Side-chain choices in a minibinder for adenylyl-sulfate kinase

The starting design is a 70-residue helical minibinder that lays its second helix against adenylyl-sulfate kinase, with support from its third.

Target sequence: MKHPPASAVFWLMGLPASGKTTLARRLLAHLQHEHRDCVLYDADEQRATGILRDLGWSPEDRIATIEALAHAALRHPIGIVTLVTSTPAERQLAADLLGERLHLIHVRAPEQLRHARDALRPTPAYRPTPAPDAPELSWTDPEHPALTLDTTAPLGLSEKAICSFADNVLRRRTVP

Starting binder sequence: FKLLTAEEQARIIQEHKNADVEEFEDYAAHLFVKYAEQYPEEVKPGTKGHEELKVNIIDLINGFKEAKAQ

In silico complex, binder last:
């Protein structure tokens, strides 16, 4: 590897259909336009065809999911991760693995909007009767995310906010 | 139960001609919520009206994508 060690991991957490993946793609495009070396690990994509495809939803598999995403993100100068990350313990595991590189971003939307978005997808995440291990059943709101984004707002406003946040993190030694 | 005629869909697409696909999909989701709130008895989840509105919204999105491809 000829790239420098990882400097930041932007970890987008939130309930299904909150807008995590859309905002993560917007952030990736922004950083690439600025010639940053960055990668996106979207958990749903990685479960379908990638590093998570052999993992289920058991407690052990949820831990392994976070470990796999964190380790993968650390291989790049800038990582972007999308995962529901339902519980304080799961968030703490990510923090233990990533240390000061971790920037937890809570992406949220009202339940009705999340269900409307989900219903428009080819493969909905929400079931009429959720499986007992569905990640939304264990969700608690984070107390102290580095950033909270409400995607009830127009996409452009949320995009501006996450991109500005990332720019500030990457430039943190800038003095006015 | 039809809230979005072909004429209304064409009007909405023209009004959003400068949006990208993801912006329009987000608008469409908000529109779905708006109609569900305005017609709660007709558009309850699990009803035929809810499914018909969903199909209308998907048709709107596909029409927008077709227009953008031009």
């Amino acid at each position: 590897m000829k790239h420098p060690p990882a400097s930041a991991v932007f970890w987008l957490m939130g309930l299904p259909a909150s807008g995590k993946t859309t905002l993560a793609r917007r952030l990736l495009a922004h950083l690439q336009h600025e010639h940053r070396d960055c990668v996106l690990y979207d958990a749903d994509e990685q479960r379908a065809t990638g590093i998570l495809r052999d993992l289920g939803w058991s407690p052990e598999d949820r831990i392994a999911t976070i470990e796999a995403l964190a380790h993968a993100a650390l291989r790049h100068p800038i990582g972007i991760v999308t995962l529901v990350t339902s519980t304080p313990a799961e968030r703490q595991l990510a923090a233990d693995l990533l240390g000061e590189r971790l920037h937890l971003i809570h992406v949220r939307a009202p339940e009705q909007l999340r269900h409307a978005r989900d219903a428009l997808r080819p493969t909905p995440a929400y079931r009429p009767t959720p499986a007992p291990d569905a990640p939304e059943l264990s969700w608690t709101d984070p107390e102290h995310p580095a950033l909270t984004l409400d995607t009830t707002a127009p996409l452009g406003l949320s995009e501006k906010a996450i991109c500005s946040f990332a720019d500030n993190v990457l430039r943190r030694r800038t003095v006015p | 139960f039809k809230l979005l005629t072909a004429e209304e869909q064409a009007r909405i697409i023209q009004e959003h001609k400068n949006a990208d696909v993801e912006e329009f999909e987000d608008y469409a989701a908000h529109l779905f919520v708006k109609y569900a709130e305005q017609y709660p008895e007709e558009v309850k989840p699990g009803t035929k009206g809810h499914e018909e509105l969903k199909v209308n919204i998907i048709d709107l999105i596909n029409g927008f994508k077709e227009a953008k491809a031009q």

At one end of the interface, binder Asp20 and Glu22 face target Arg26. In the middle, binder Asp26 and Ala29 meet target Arg117. Farther along, binder His30, Phe32, Val33, Ile57 and Ile58 cover a nonpolar strip formed by target Leu113, Ala116 and Leu120.

All structures and binding outcomes here are computed, not measured. Each candidate is made from and compared with the incumbent, the best design so far.

Problem: Is the Ala29 to Ile candidate predicted to bind better than, worse than or the same as the starting design?

Solution: Far worse. Alanine rests against target Arg117, and isoleucine also reaches target Ala116 and Leu120. Despite some new contacts elsewhere, binder Phe32 and Ile57 lose hold of that leucine, suggesting that the added bulk displaces its neighbors.

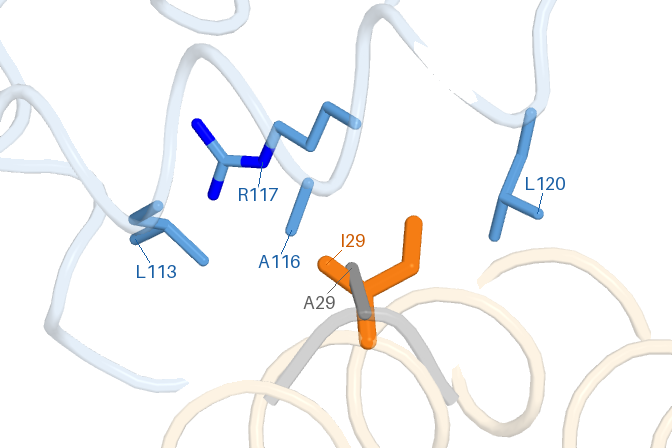
Ala29 to Ile, with the old side chain gray, the new one orange, and target Leu113, Ala116, Arg117 and Leu120 blue. Dashes in these pictures mark polar contacts in a single prediction; the text follows the consensus of the predictions, so the two can differ.

Problem: Do Asp20 to Glu and Glu37 to Ala improve recognition of the target?

Solution: No, predicted recognition worsens. Binder loop position 20 loses its salt bridge to target Arg26 despite keeping its charge, and position 37 leaves target Gln112. Binder Glu22 also stops pairing with target Arg25. Either substitution could be responsible.

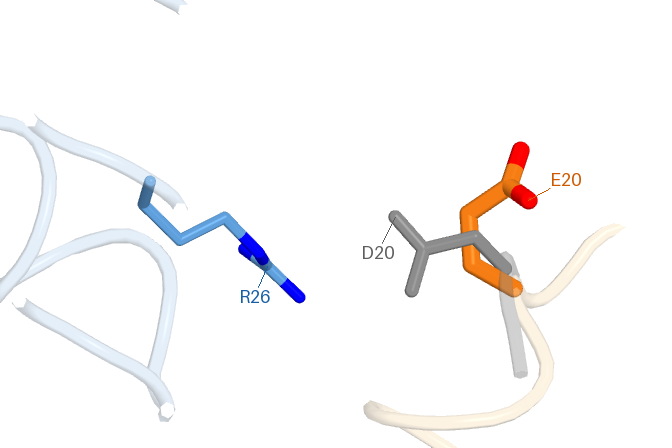
Asp20 to Glu, beside target Arg26.

Problem: How does Ala29 to Trp with Val33 to Ile stack up against the incumbent?

Solution: Far behind it in predicted binding. The original residues touch target Arg117, Gln112 and Leu113, but the candidate cannot be placed reliably, so its contacts are unknown. Crowding by tryptophan is plausible but unproven.

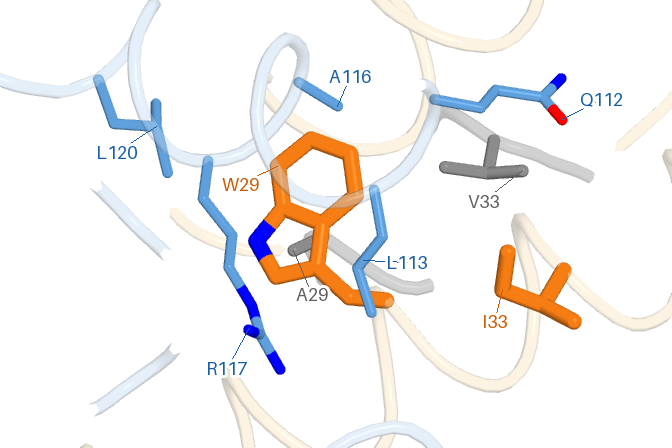
Ala29 to Trp and Val33 to Ile, with target Gln112, Leu113 and Arg117.

Problem: Can Glu22 to Gln with Ala29 to Trp be regarded as beneficial for engaging the target?

Solution: No, the pair is predicted to be highly detrimental. Again, no trustworthy arrangement emerges. Glutamine lacks the charge that paired with target Arg25 and Arg26, although the recurring tryptophan is also a suspect.

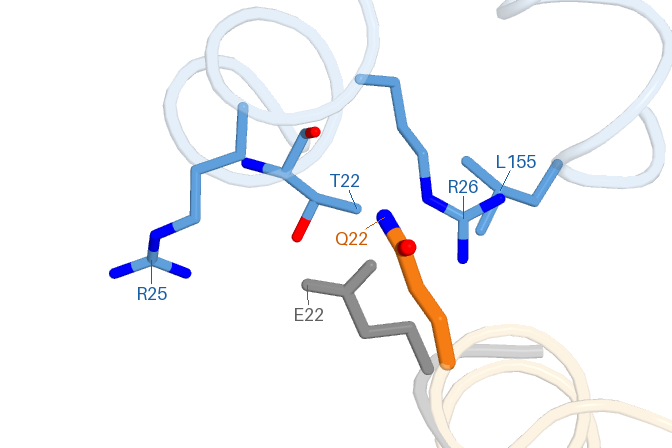
Glu22 to Gln, laid onto the earlier design's pose, with target Arg25 and Arg26.

Problem: In modelled binding, is Glu22 to Tyr with His30 to Glu an improvement or a regression?

Solution: A large regression. Tyrosine trades the arginine salt bridges for a hydrogen bond to target Arg25 and contact with target Thr22. Binder His30 lay against target Leu113 and hydrogen-bonded to the backbone of target Thr152, whereas glutamate only grazes them. Both losses may contribute.

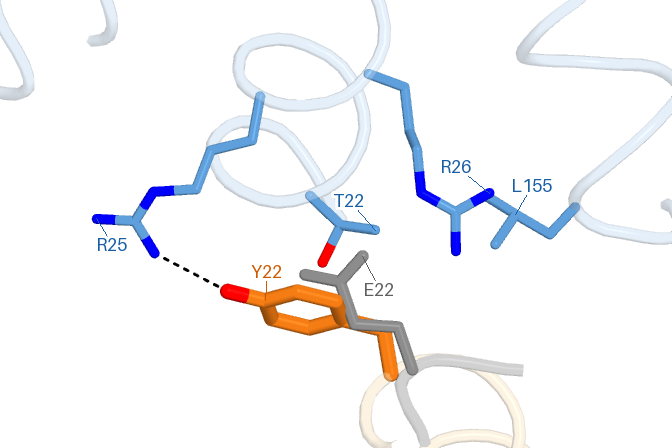
Glu22 to Tyr, with target Thr22, Arg25 and Arg26.

Problem: Is it correct to say that Ala29 to Val with Glu37 to Ser outperforms the incumbent?

Solution: No, it is predicted to underperform. Valine extends beyond target Arg117 to Leu113 and Ala116, while serine scarcely reaches target Gln112. Binder Phe32 again parts from target Leu120, hinting at the crowding suspected with isoleucine.

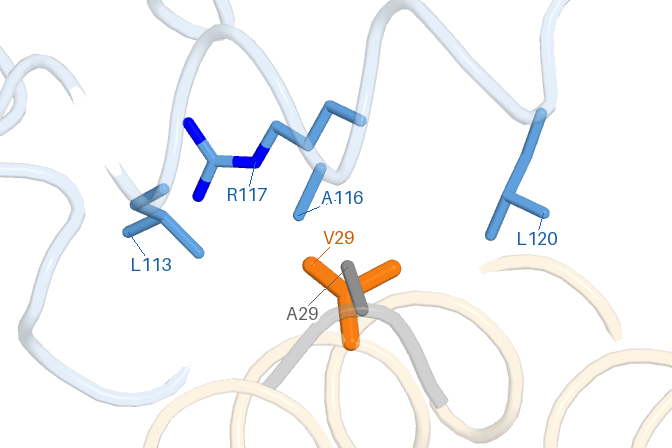
Ala29 to Val, with target Leu113, Ala116, Arg117 and Leu120.

Problem: Is Glu22 to Trp with Val33 to Gln expected to bind better, worse or the same?

Solution: Worse. Tryptophan spreads over target Thr22, Arg26, Leu155 and Gly156 but cannot form salt bridges. Glutamine keeps valine's contacts with target Gln112 and Leu113, bringing a polar group near the leucine. Broader coverage apparently does not repay the changed chemistry.

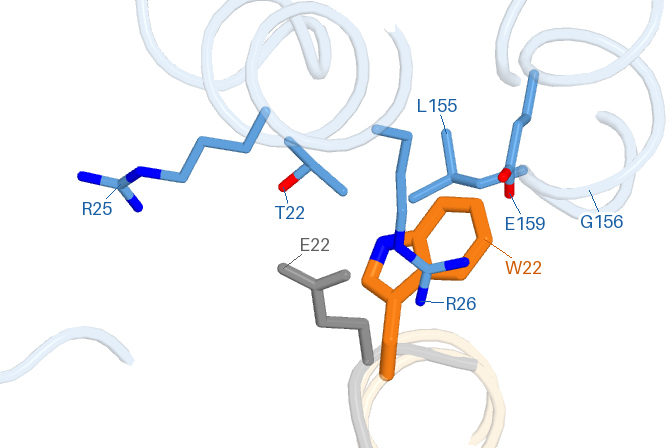
Glu22 to Trp, with target Thr22, Arg25, Arg26, Leu155 and Gly156.

Problem: Does Glu23 to Leu confer improved recognition?

Solution: No, predicted recognition is essentially unaffected. Binder position 23 shifts from target Leu155 to Arg26. Meanwhile, binder Asp26 picks up that leucine and binder Glu22 stops leaning on that arginine, so the exchanges may cancel. The starting design remains the incumbent.

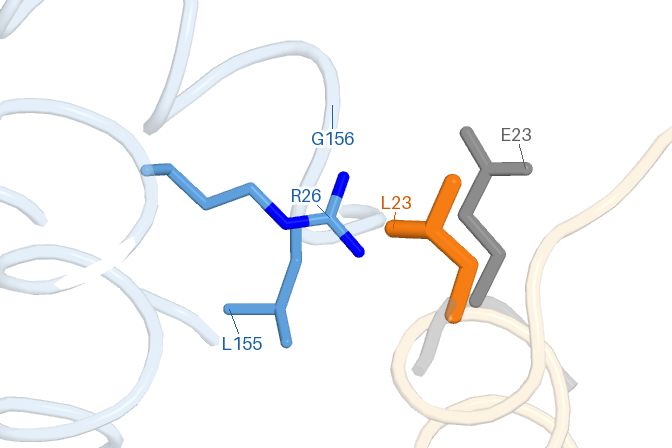
Glu23 to Leu, with target Arg26, Leu155 and Gly156.

Problem: How does Glu22 to Asp stack up against the incumbent?

Solution: Ahead of it in predicted binding, making this the new incumbent. Aspartate keeps the salt bridges to target Arg25 and Arg26 and adds contact with target Thr22, so the shorter acid seems to fit more snugly. Binder Glu37 leaves target Gln112, suggesting that this contact is dispensable.

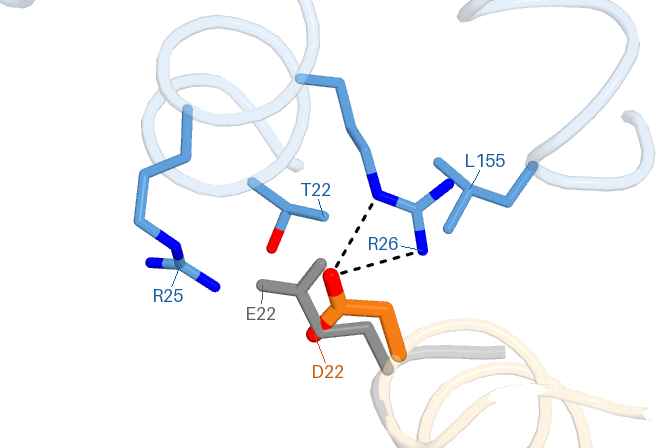
Glu22 to Asp, with target Thr22, Arg25 and Arg26.

Problem: Can Gln14 to Lys be regarded as beneficial?

Solution: No, it is predicted to be inconsequential and is not kept. This position lies in the binder's first helix, where neither side chain makes lasting contact with the target.

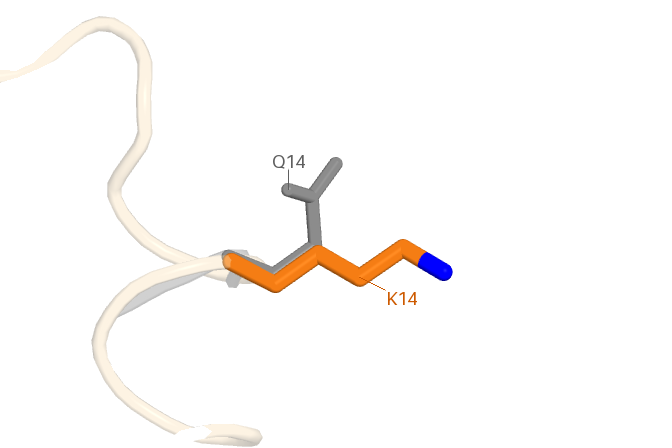
Gln14 to Lys, with no target residue close enough to draw.

Problem: Is Val33 to Gln with Ala36 to Thr an improvement or a regression?

Solution: A predicted regression. Glutamine touches target Ala116 as well as Gln112 and Leu113, while threonine loses alanine's faint contact with target Gln112. Both Gln33 candidates fall behind, which suggests a preference for valine, though neither isolates the substitution.

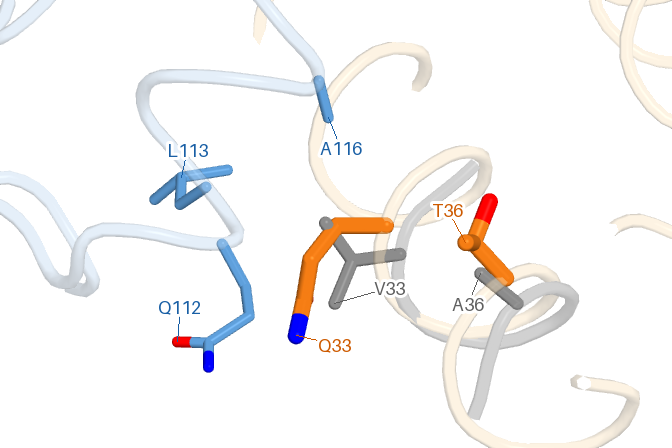
Val33 to Gln and Ala36 to Thr, with target Gln112, Leu113 and Ala116.

Problem: Is it correct to say that Asp26 to Asn outperforms the incumbent?

Solution: No, computed binding is on par, and the incumbent stays. A hydrogen bond replaces the salt bridge to target Arg117, so negative charge appears unnecessary at this binder position.

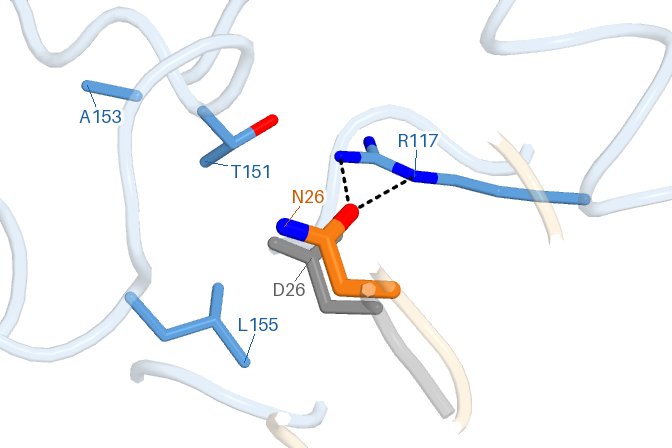
Asp26 to Asn, with target Arg117, Thr151 and Leu155.

Problem: Is Phe32 to Met with Lys54 to Arg predicted to bind better, worse or the same?

Solution: Better, and both substitutions join Asp22 in the incumbent. Methionine still covers target Ala116 and Leu120, and arginine, on the third helix, still meets target Ala119. Binder Ile58 loses target Leu120. Flexible methionine may settle more easily, but the contacts do not explain the gain.

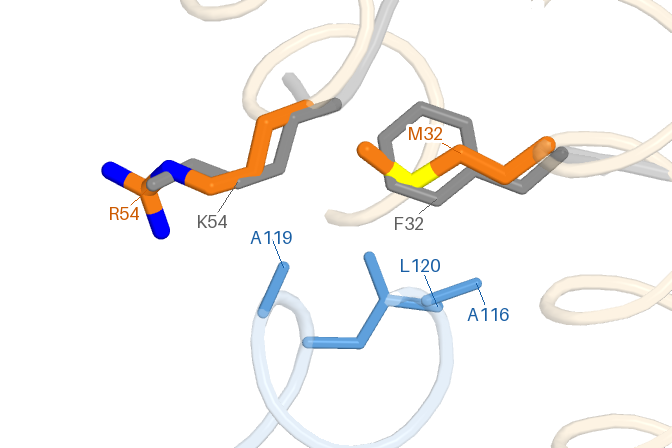
Phe32 to Met and Lys54 to Arg, with target Ala116, Ala119 and Leu120.

Problem: Do Asp26 to Phe and Ala36 to Glu confer improved recognition?

Solution: Yes, predicted recognition improves, and both are carried forward. Phenylalanine gives up the salt bridge to lie against target Thr22, Arg117 and Leu155, whose methyl groups and flat guanidinium can suit an aromatic ring. Glutamate hydrogen-bonds to target Gln112, which alanine hardly reached, and binder His30 nestles against target Thr152. The credit cannot be divided between the substitutions.

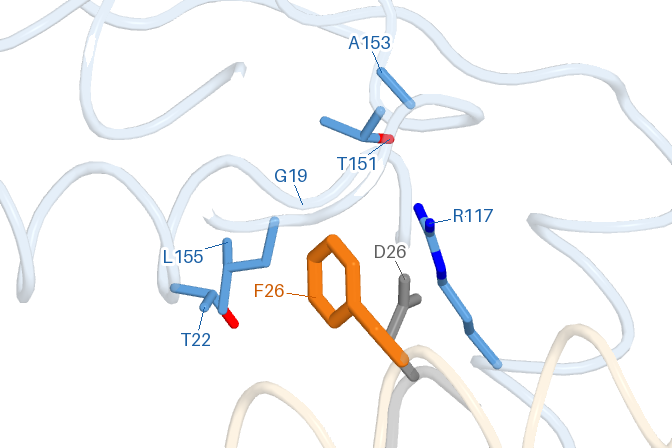
Asp26 to Phe, with target Thr22, Arg117 and Leu155.

Problem: How does Phe26 to Glu with Glu36 to Thr stack up against the incumbent?

Solution: Behind it in modelled binding. Glutamate restores a salt bridge to target Arg117 but abandons target Thr22 and Leu155, and threonine loses the hydrogen bond to target Gln112. Binder His30 and Glu23 also release target Thr152 and Leu155, respectively. Charge pairing seems insufficient to offset these losses.

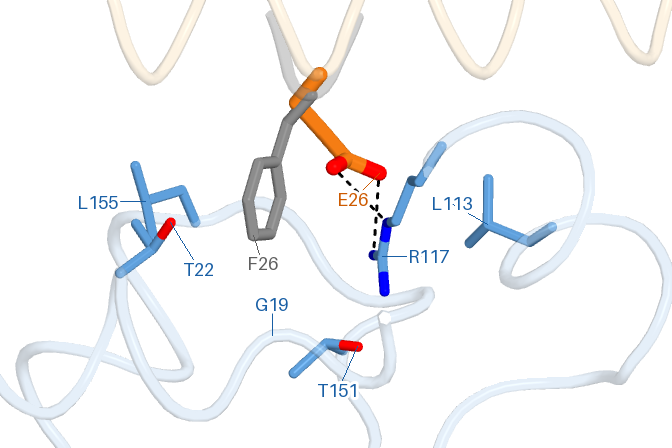
Phe26 to Glu, with target Thr22, Arg117 and Leu155.

Problem: Can Ala29 to Ser with Val33 to Ile be regarded as beneficial?

Solution: No, the pair is predicted to be strongly detrimental. Serine only brushes target Arg117 and its nonpolar neighbors, while isoleucine adds target Ala116 to valine's contacts. A poorly accommodated hydroxyl or extra bulk at position 33 could explain the drop.

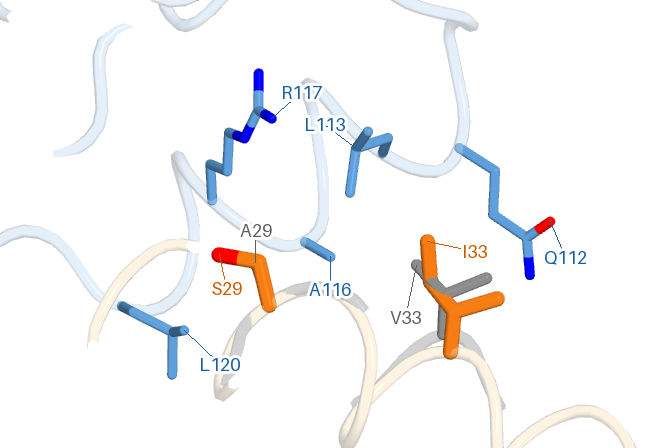
Ala29 to Ser and Val33 to Ile, with target Gln112, Leu113, Ala116 and Arg117.

The best design overall carries Glu22 to Asp, Asp26 to Phe, Phe32 to Met, Ala36 to Glu and Lys54 to Arg. Its interface is confidently modelled, and its predicted binding is far better than the starting design's.

Final binder sequence: FKLLTAEEQARIIQEHKNADVDEFEFYAAHLMVKYEEQYPEEVKPGTKGHEELRVNIIDLINGFKEAKAQ

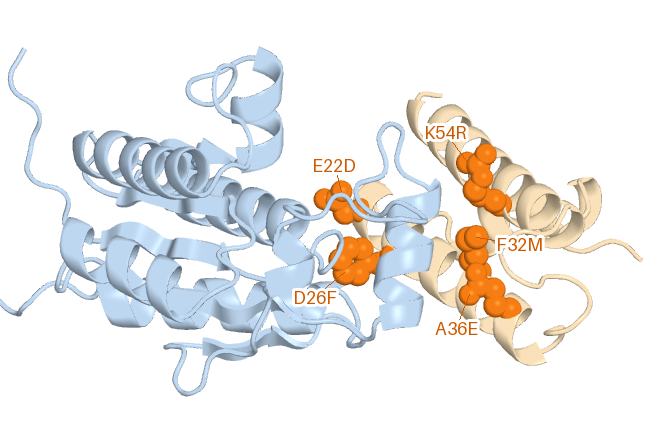
The final complex, with the target pale blue, the binder pale orange and side chains that differ from the start as orange spheres.

Against this target, the predictions favor a second helix with acidic ends and a largely nonpolar middle. At one end, they favor aspartate at binder positions 20 and 22, facing target Arg26, with the clearest evidence at 22. At the other, Glu36 reaches target Gln112. Between them, binder Phe26 covers target Thr22, Arg117 and Leu155, while binder His30 links target Leu113 with the Thr152 backbone. Binder Met32, Val33 and Ile57 line the nonpolar strip, and binder Arg54 hydrogen-bonds to the backbone of target Ala119. Phe26 with Glu36, and Met32 with Arg54, are supported only as pairs.

The predictions also favor keeping binder position 29 as alanine, since every candidate that replaces it falls behind. Less directly, through paired substitutions, they argue against removing the acid at 22, putting glutamate at 30, or using glutamine or isoleucine at 33. A side chain that touches more of the target is not necessarily favored, especially if its neighbors lose their hold.